User: Here are a carboxylesterase 2 target and a 67-residue minibinder.

Target: MNITYLPCVEVEPTVSATATVIWLHGLGSNGHDFEAILPQLQLPRDMPVRFIFPHAASIPVTINGGAVMPAWYDIISLDVERKLNVDQLMHSAQRVIELIEREISRGIASDRIILAGFSQGGAVVYHAALCYSKPLAGLLALSTYFPTSNVIQYSEANRNIDIEIMHGSYDPVVVPKLGEMARDDLIAAGYHPQWRMYPMEHHVCLPQIKHIAQWITAQLA

Starting binder: MVETIKVTLTREEARALARLARKAMDEDEDPLIALKVYIQLSGYVGGEKEIYLTEKQIEYIIELISR

A model of the two together, with the target as the first chain:
Amino acid sequence: MNITYLPCVEVEPTVSATATVIWLHGLGSNGHDFEAILPQLQLPRDMPVRFIFPHAASIPVTINGGAVMPAWYDIISLDVERKLNVDQLMHSAQRVIELIEREISRGIASDRIILAGFSQGGAVVYHAALCYSKPLAGLLALSTYFPTSNVIQYSEANRNIDIEIMHGSYDPVVVPKLGEMARDDLIAAGYHPQWRMYPMEHHVCLPQIKHIAQWITAQLA
Amino acid sequence: MVETIKVTLTREEARALARLARKAMDEDEDPLIALKVYIQLSGYVGGEKEIYLTEKQIEYIIELISR
């Protein structure tokens, strides 16, 4: 069986990788956006990590009048209900799972793989990580929400996964209430997410990048 | 299905447009077009940024820059 994987920006460490971070971008962006964060992370030299930044396919986006642009799933409304195409979200989550399986085939143990996502990409990695059948190292949810919390089939393999949720306190795109609802849904499902807020809008700030690096190091120690 | 034009912005251009669009979300009579432009420019802008704009959004941006 031949699988055509999502196209990705892949960044290899200077020595053979022993861990992988798969990091999804937000609406209308691409895999190069979060590639630029890597110089700021300054991960330990004795922890060689491969970074994989998949590119979302270009699809019609309803909230943008049907304009074709990179997106993991269609967004139908921007209100608190945040109506979206759930089938497309689950499809994108399956594409992420294919990348996880490829990393395993490349010799990375599943419990040394982190999924990270920003905004729309965060919603996808919530679904991918929490339904995945092998233990993962961690889940990093940035300025995002968990729209499939009531329909996902939670796996036992990741019932104790470390979940780090980070959000801007005055985010006008994904209002903090949506992040709080994701935290509360996870708690109700038996998870123990960490919740962090930063004085920012819909961004990733420098203090946050330092905390991300510390968190990644902890998950892979 | 509405066509878009891919526009490549330098880091400085993307950050500047994000600030203008963010301000317009608060000040314009119809903030939704500003929001749709802002969304593509939010997050981490550490280098060149590619955004996807409809003809109407391009016209809006030109007007916004001219203010």

How does the binder sit?

Model: Its N-terminus runs along the target's Gly66 to Val68, and its first helix reaches Pro172 and Glu201. Its second helix lies against the target's Leu27, Asn64 and Val173, the following loop meets His202 and Phe34, and a strand passes Asn30 and Asp33. All structures and outcomes here are predictions from modeled complexes, not measurements. Each variant is compared with the incumbent, the best design so far.

User: Would Gly46 to Pro disrupt binding?

Model: Yes, predicted binding falls sharply. Gly46 only grazes the target's Ala36, yet the variant has no reliable placement. Proline may forbid a backbone shape this loop needs.

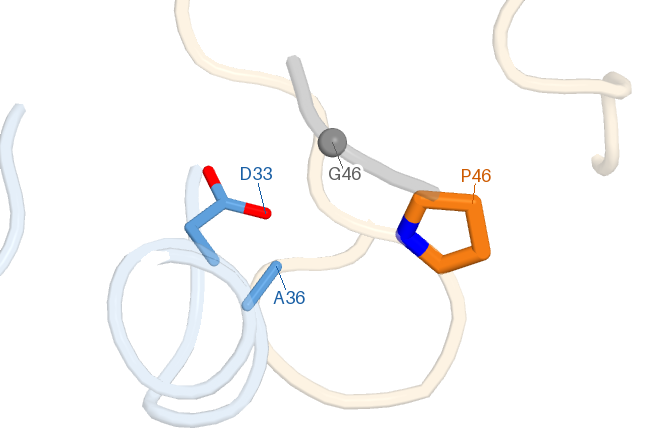
Gly46 to Pro, overlaid on the earlier pose near target Asp33 and Ala36, with the old side chain gray, the new orange and target residues blue. Here and below, any dashes link polar atoms that lie close in one sampled model; the text follows the consensus of the predictions, so the two can differ.

User: Gly43 to Ser: good idea or bad?

Model: Bad; predicted binding drops. Serine hydrogen-bonds to the target's Asp33 and touches Phe34 and Phe118, but loses glycine's backbone bond to His202. Even a small side chain seems to displace the loop.

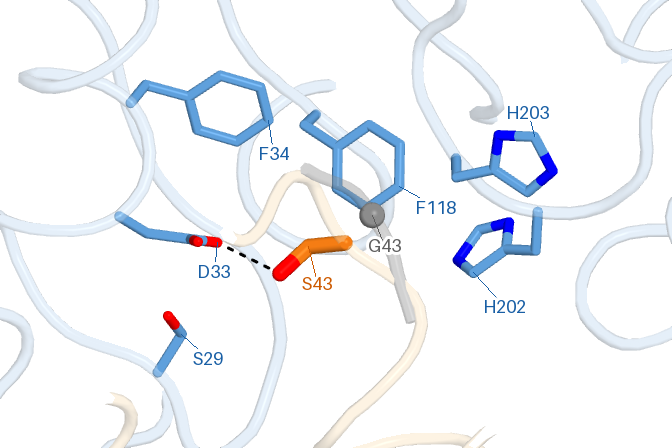
Gly43 to Ser with target Asp33, Phe34, Phe118 and His202.

User: Is the variant with Tyr44 to Arg and Tyr52 to Ala a poorer binder?

Model: Yes, it is predicted to be poorer. Tyr44 rests on the target's hydrophobic Phe34, Ala36, Ile37 and Ile209, whereas arginine turns toward Gly28, Ser29 and Asp33. Ala52 largely gives up tyrosine's packing against the target's Met69 and Pro70. Either lost ring could matter.

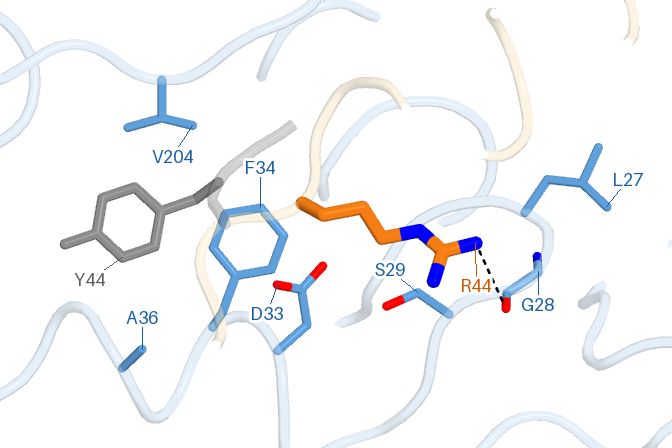
Tyr44 to Arg with target Gly28, Ser29, Asp33 and Phe34.

User: Would Tyr38 to His disrupt binding?

Model: Yes, severely, in the model. Tyrosine lies against the target's Val173 and hydrogen-bonds to Glu201. Histidine, probably too short to do both, loses the bond and just brushes Val173.

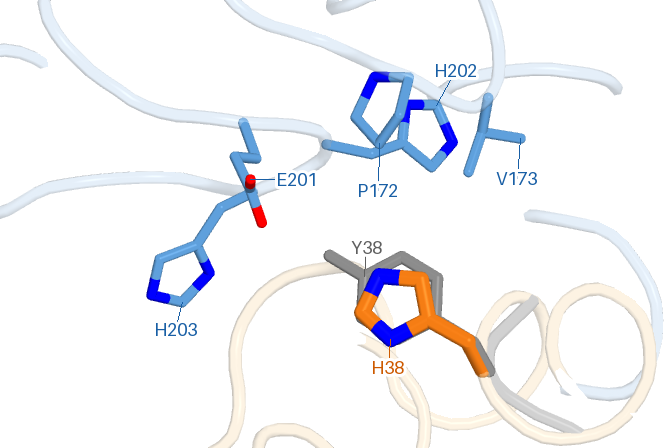
Tyr38 to His with target Val173 and Glu201.

User: Val2 to Asp with Gln40 to Glu: good or bad?

Model: Bad; predicted binding plunges, and no dependable pose emerges. Val2 pairs its backbone with the target's Gly66 and Val68, and the binder's Gln40 touches Met69. Negative charge may be costly at either uncharged patch.

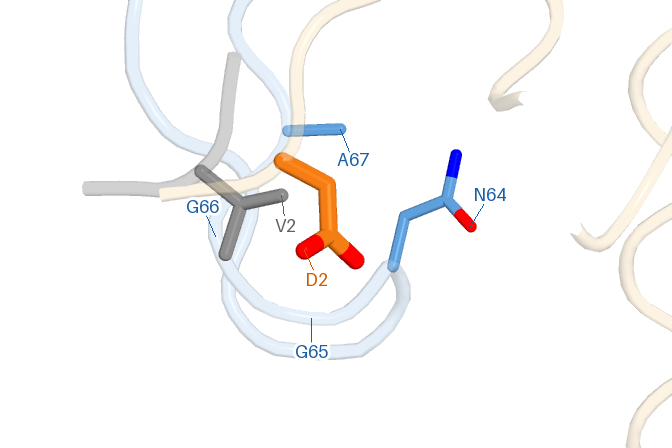
Val2 to Asp with target Gly65, Gly66 and Ala67.

User: Does Arg22 to Lys with Gln57 to Met make a poorer binder?

Model: Yes, modeled binding weakens. Lysine keeps the salt bridge to the target's Glu201 and the contact with Pro172. Methionine loses the hydrogen bond to the target's Asn64, and the binder's Gln40 leaves Met69. Neither mutation can be singled out.

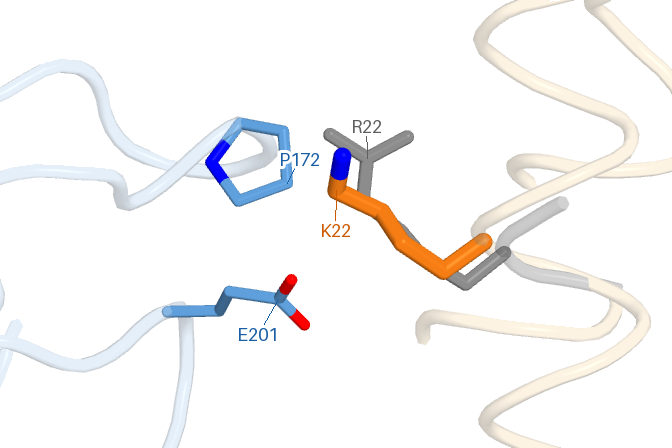
Arg22 to Lys with target Pro172 and Glu201.

User: Would Gln57 to Asn disrupt binding?

Model: No, it enhances predicted binding and becomes the incumbent. The shorter amide also loses the bond to the target's Asn64, so that bond looks dispensable. The binder's Gln40 now reaches the target's Gly28, and its Thr54 reaches Ala67, suggesting a closer fit.

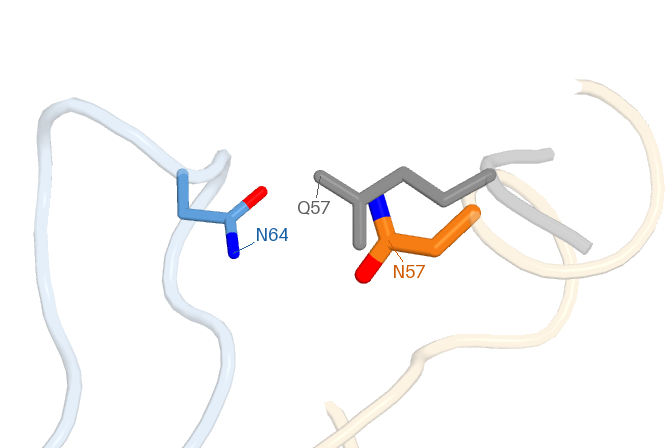
Gln57 to Asn with target Asn64.

User: Arg15 to Glu with Lys36 to Met: good or bad?

Model: Good; predicted affinity rises, and both join Asn57 in the incumbent. Position 15 has no stable target contact either way. Met36 drops lysine's hydrogen bond to the target's Ile63 backbone but still nestles against Ile63 and Asn64, perhaps avoiding a partly buried charge. The binder's Gly43 gains a backbone bond to Val204. Credit can't be divided between the mutations.

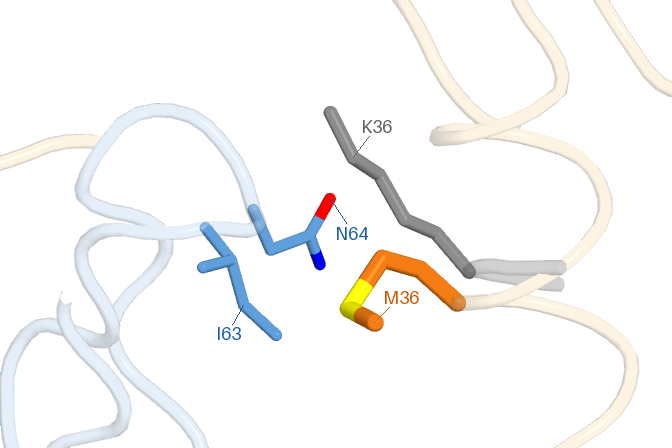
Lys36 to Met with target Ile63 and Asn64.

User: Is Ser42 to Tyr with Asn57 to Leu a poorer binder?

Model: Yes, far poorer by prediction. Serine sits against the target's His202, while tyrosine extends to Gly26, Leu27 and Phe118. Leu57 loses touch with the target, and the binder's Val2 loses its backbone pairing. The ring may lever the binder out of position, though Leu57 could contribute.

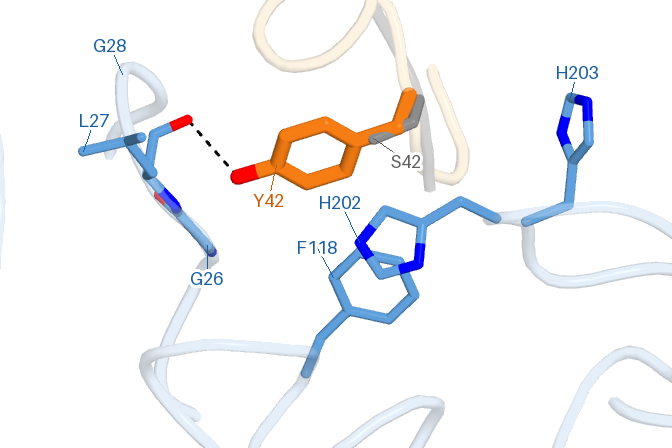
Ser42 to Tyr with target Gly26, Leu27, Phe118 and His202.

User: Would Gln40 to Asn with Asn57 to Tyr disrupt binding?

Model: Yes, computed binding declines. Tyr57 gains packing and a hydrogen bond with the target's Asn64, but Asn40 hardly reaches Gly28 and Met69, which glutamine covers. Length at position 40 may matter.

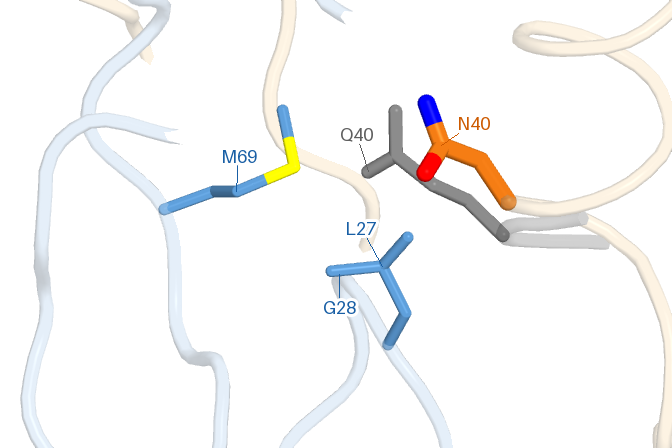
Gln40 to Asn with target Leu27, Gly28 and Met69.

User: Ile39 to Ala with Tyr52 to Gly: good or bad?

Model: Bad; expected affinity drops. Alanine only skims the target's Leu27 and Val173, where isoleucine fits snugly. Glycine forfeits tyrosine's contacts with the target's Gly28 and Pro70 and its hydrogen bond to Asn30. Both probably leave gaps.

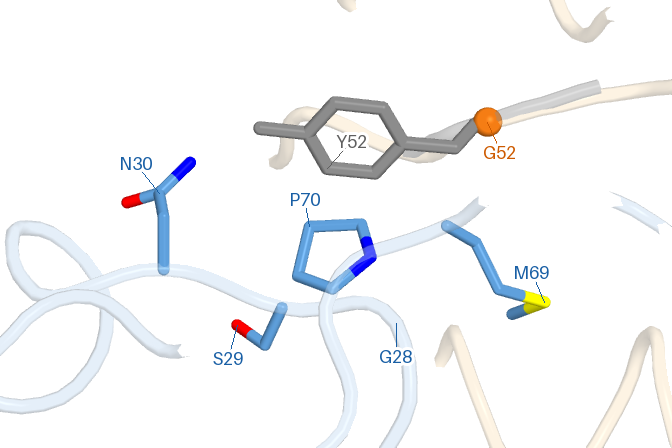
Tyr52 to Gly with target Gly28, Asn30 and Pro70.

User: Is Leu35 to Ala with Glu50 to Asp a poorer binder?

Model: No, it is predicted to be equivalent, so the incumbent stays. Leu35 is marginal at the interface, and Asp50 keeps the hydrogen bond to the target's Asn30. Gly43's bond to the target's Val204 disappears without evident cost.

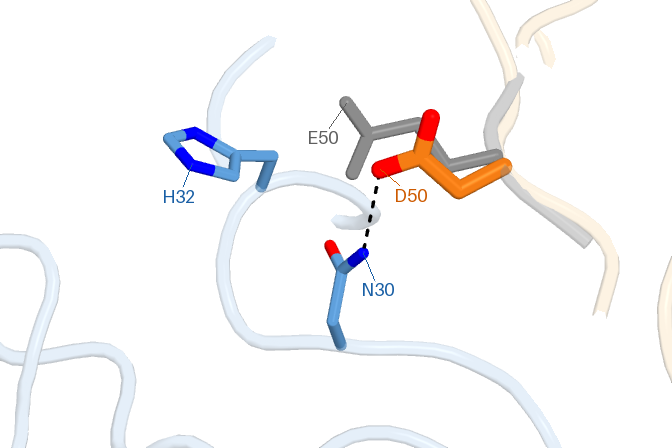
Glu50 to Asp with target Asn30 and His32.

User: Would Met36 to Glu with Tyr52 to Ile disrupt binding?

Model: Yes, drastically in the prediction, which finds no trustworthy pose. Glutamate might sit badly against the target's Ile63, and isoleucine lacks the hydroxyl and flat ring that tyrosine offers Asn30 and Pro70. Either could be responsible.

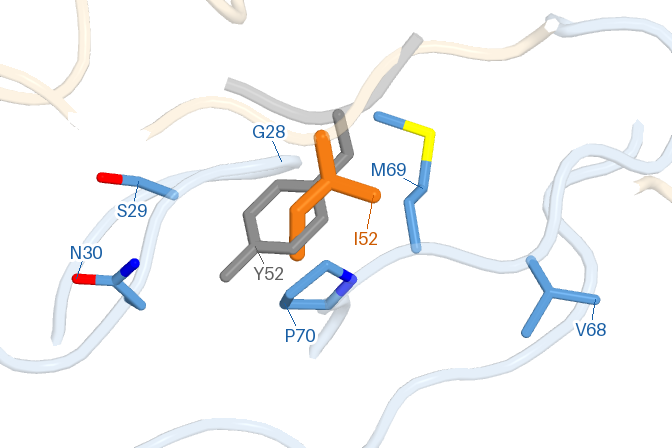
Tyr52 to Ile, overlaid on the earlier pose near target Asn30, Met69 and Pro70.

User: Val2 to Thr: good or bad?

Model: Neither; predicted binding holds steady, and the incumbent stays. Threonine, shaped like valine, preserves the backbone pairing with the target's Gly66 and Val68. Its added hydrogen bond to Gly65 brings no clear benefit.

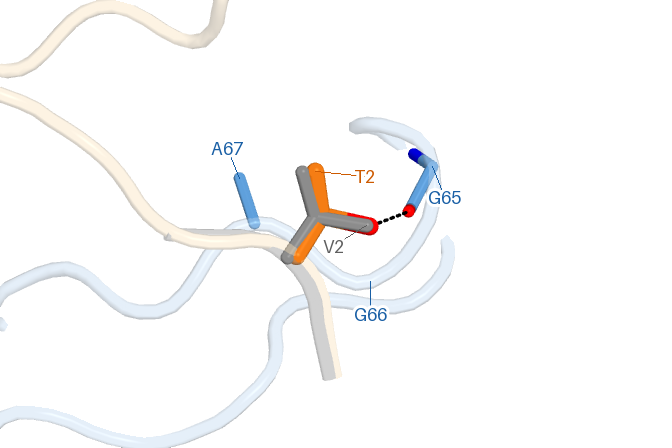
Val2 to Thr with target Gly65, Gly66 and Ala67.

User: Is Ser42 to Phe with Lys49 to Ile a poorer binder?

Model: Yes, much poorer in the model. Phenylalanine moves to the target's Phe118 and His203, and neighboring Gly43 loses its backbone bonds to His202 and Val204. Crowding is plausible, but Ile49 also removes the salt bridge to the target's Asp33.

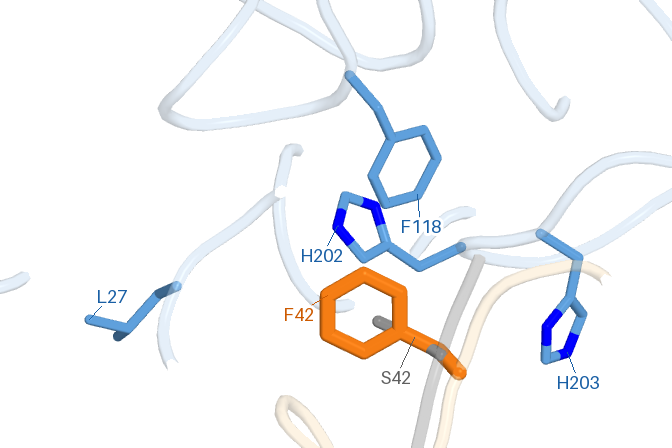
Ser42 to Phe with target Phe118, His202 and His203.

User: Would Gln40 to Leu disrupt binding?

Model: No, predicted binding looks undisturbed, and the incumbent stays. Leucine covers the target's Gly28 and Met69 as glutamine does, suggesting that filling this space matters more than having an amide.

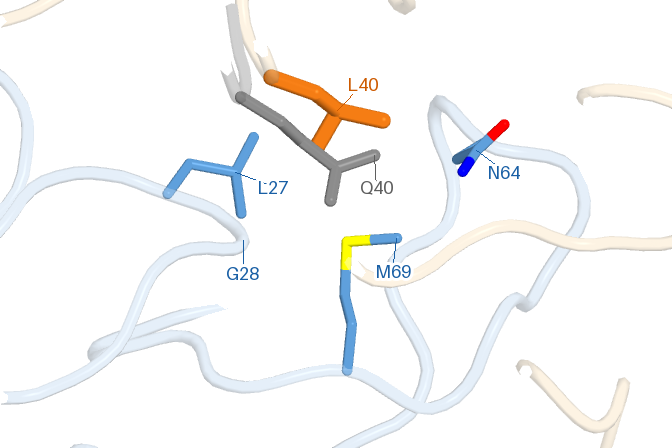
Gln40 to Leu with target Gly28 and Met69.

User: Arg22 to Leu with Met36 to Gly: good or bad?

Model: Bad; computed affinity falls. Leucine still touches the target's Glu201 but cannot form a salt bridge, and the binder's Tyr38 loses its bond to Glu201 too. Glycine abandons the target's Ile63 and may loosen the helix. Both mutations could contribute.

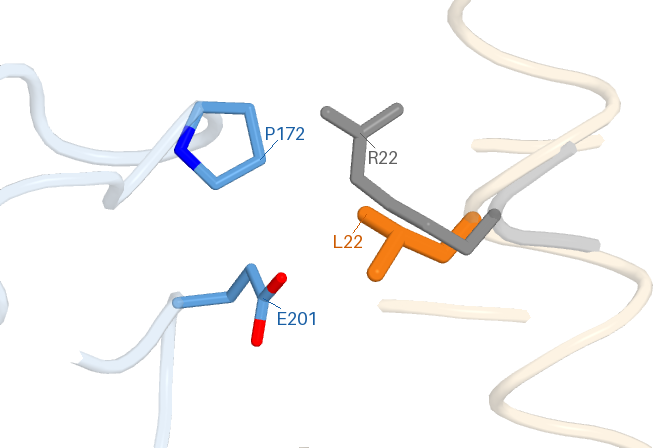
Arg22 to Leu with target Pro172 and Glu201.

User: Which design is best overall?

Model: The one carrying Arg15 to Glu, Lys36 to Met and Gln57 to Asn. Its modeled interface is confident, and it is predicted to bind far better than the start.

Final binder: MVETIKVTLTREEAEALARLARKAMDEDEDPLIALMVYIQLSGYVGGEKEIYLTEKNIEYIIELISR

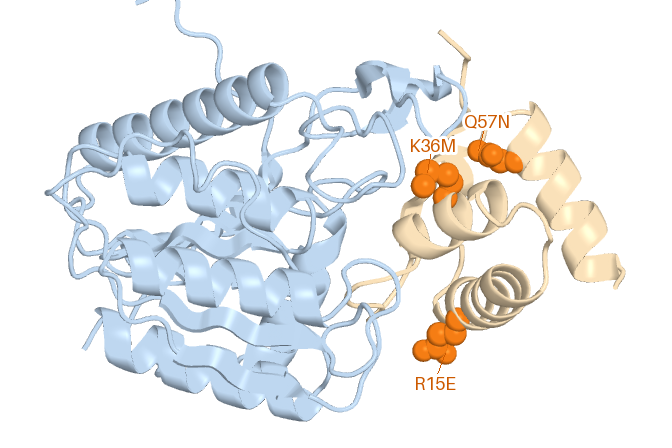
The final complex, target pale blue and binder pale orange, with side chains that differ from the start as orange spheres.

User: What does this target want from a binder?

Model: The predictions most clearly favor Tyr38, bridging the target's Val173 and Glu201, and a loop that keeps Gly43 against His202 and avoids proline at 46. Asparagine beats glutamine at 57. Position 2 takes valine or threonine for backbone pairing, and position 40 takes glutamine or leucine.

Paired mutations give less certain guidance. They favor hydrophobic bulk at binder positions 36 and 39, tyrosines at 44 and 52, a small residue at 42, and positive charges at 22 and 49 facing the target's Glu201 and Asp33. They argue against rings at 42 and acids at 2, 36 or 40. Throughout, preserving the fit of the binder's backbone appears to matter more than adding hydrogen bonds.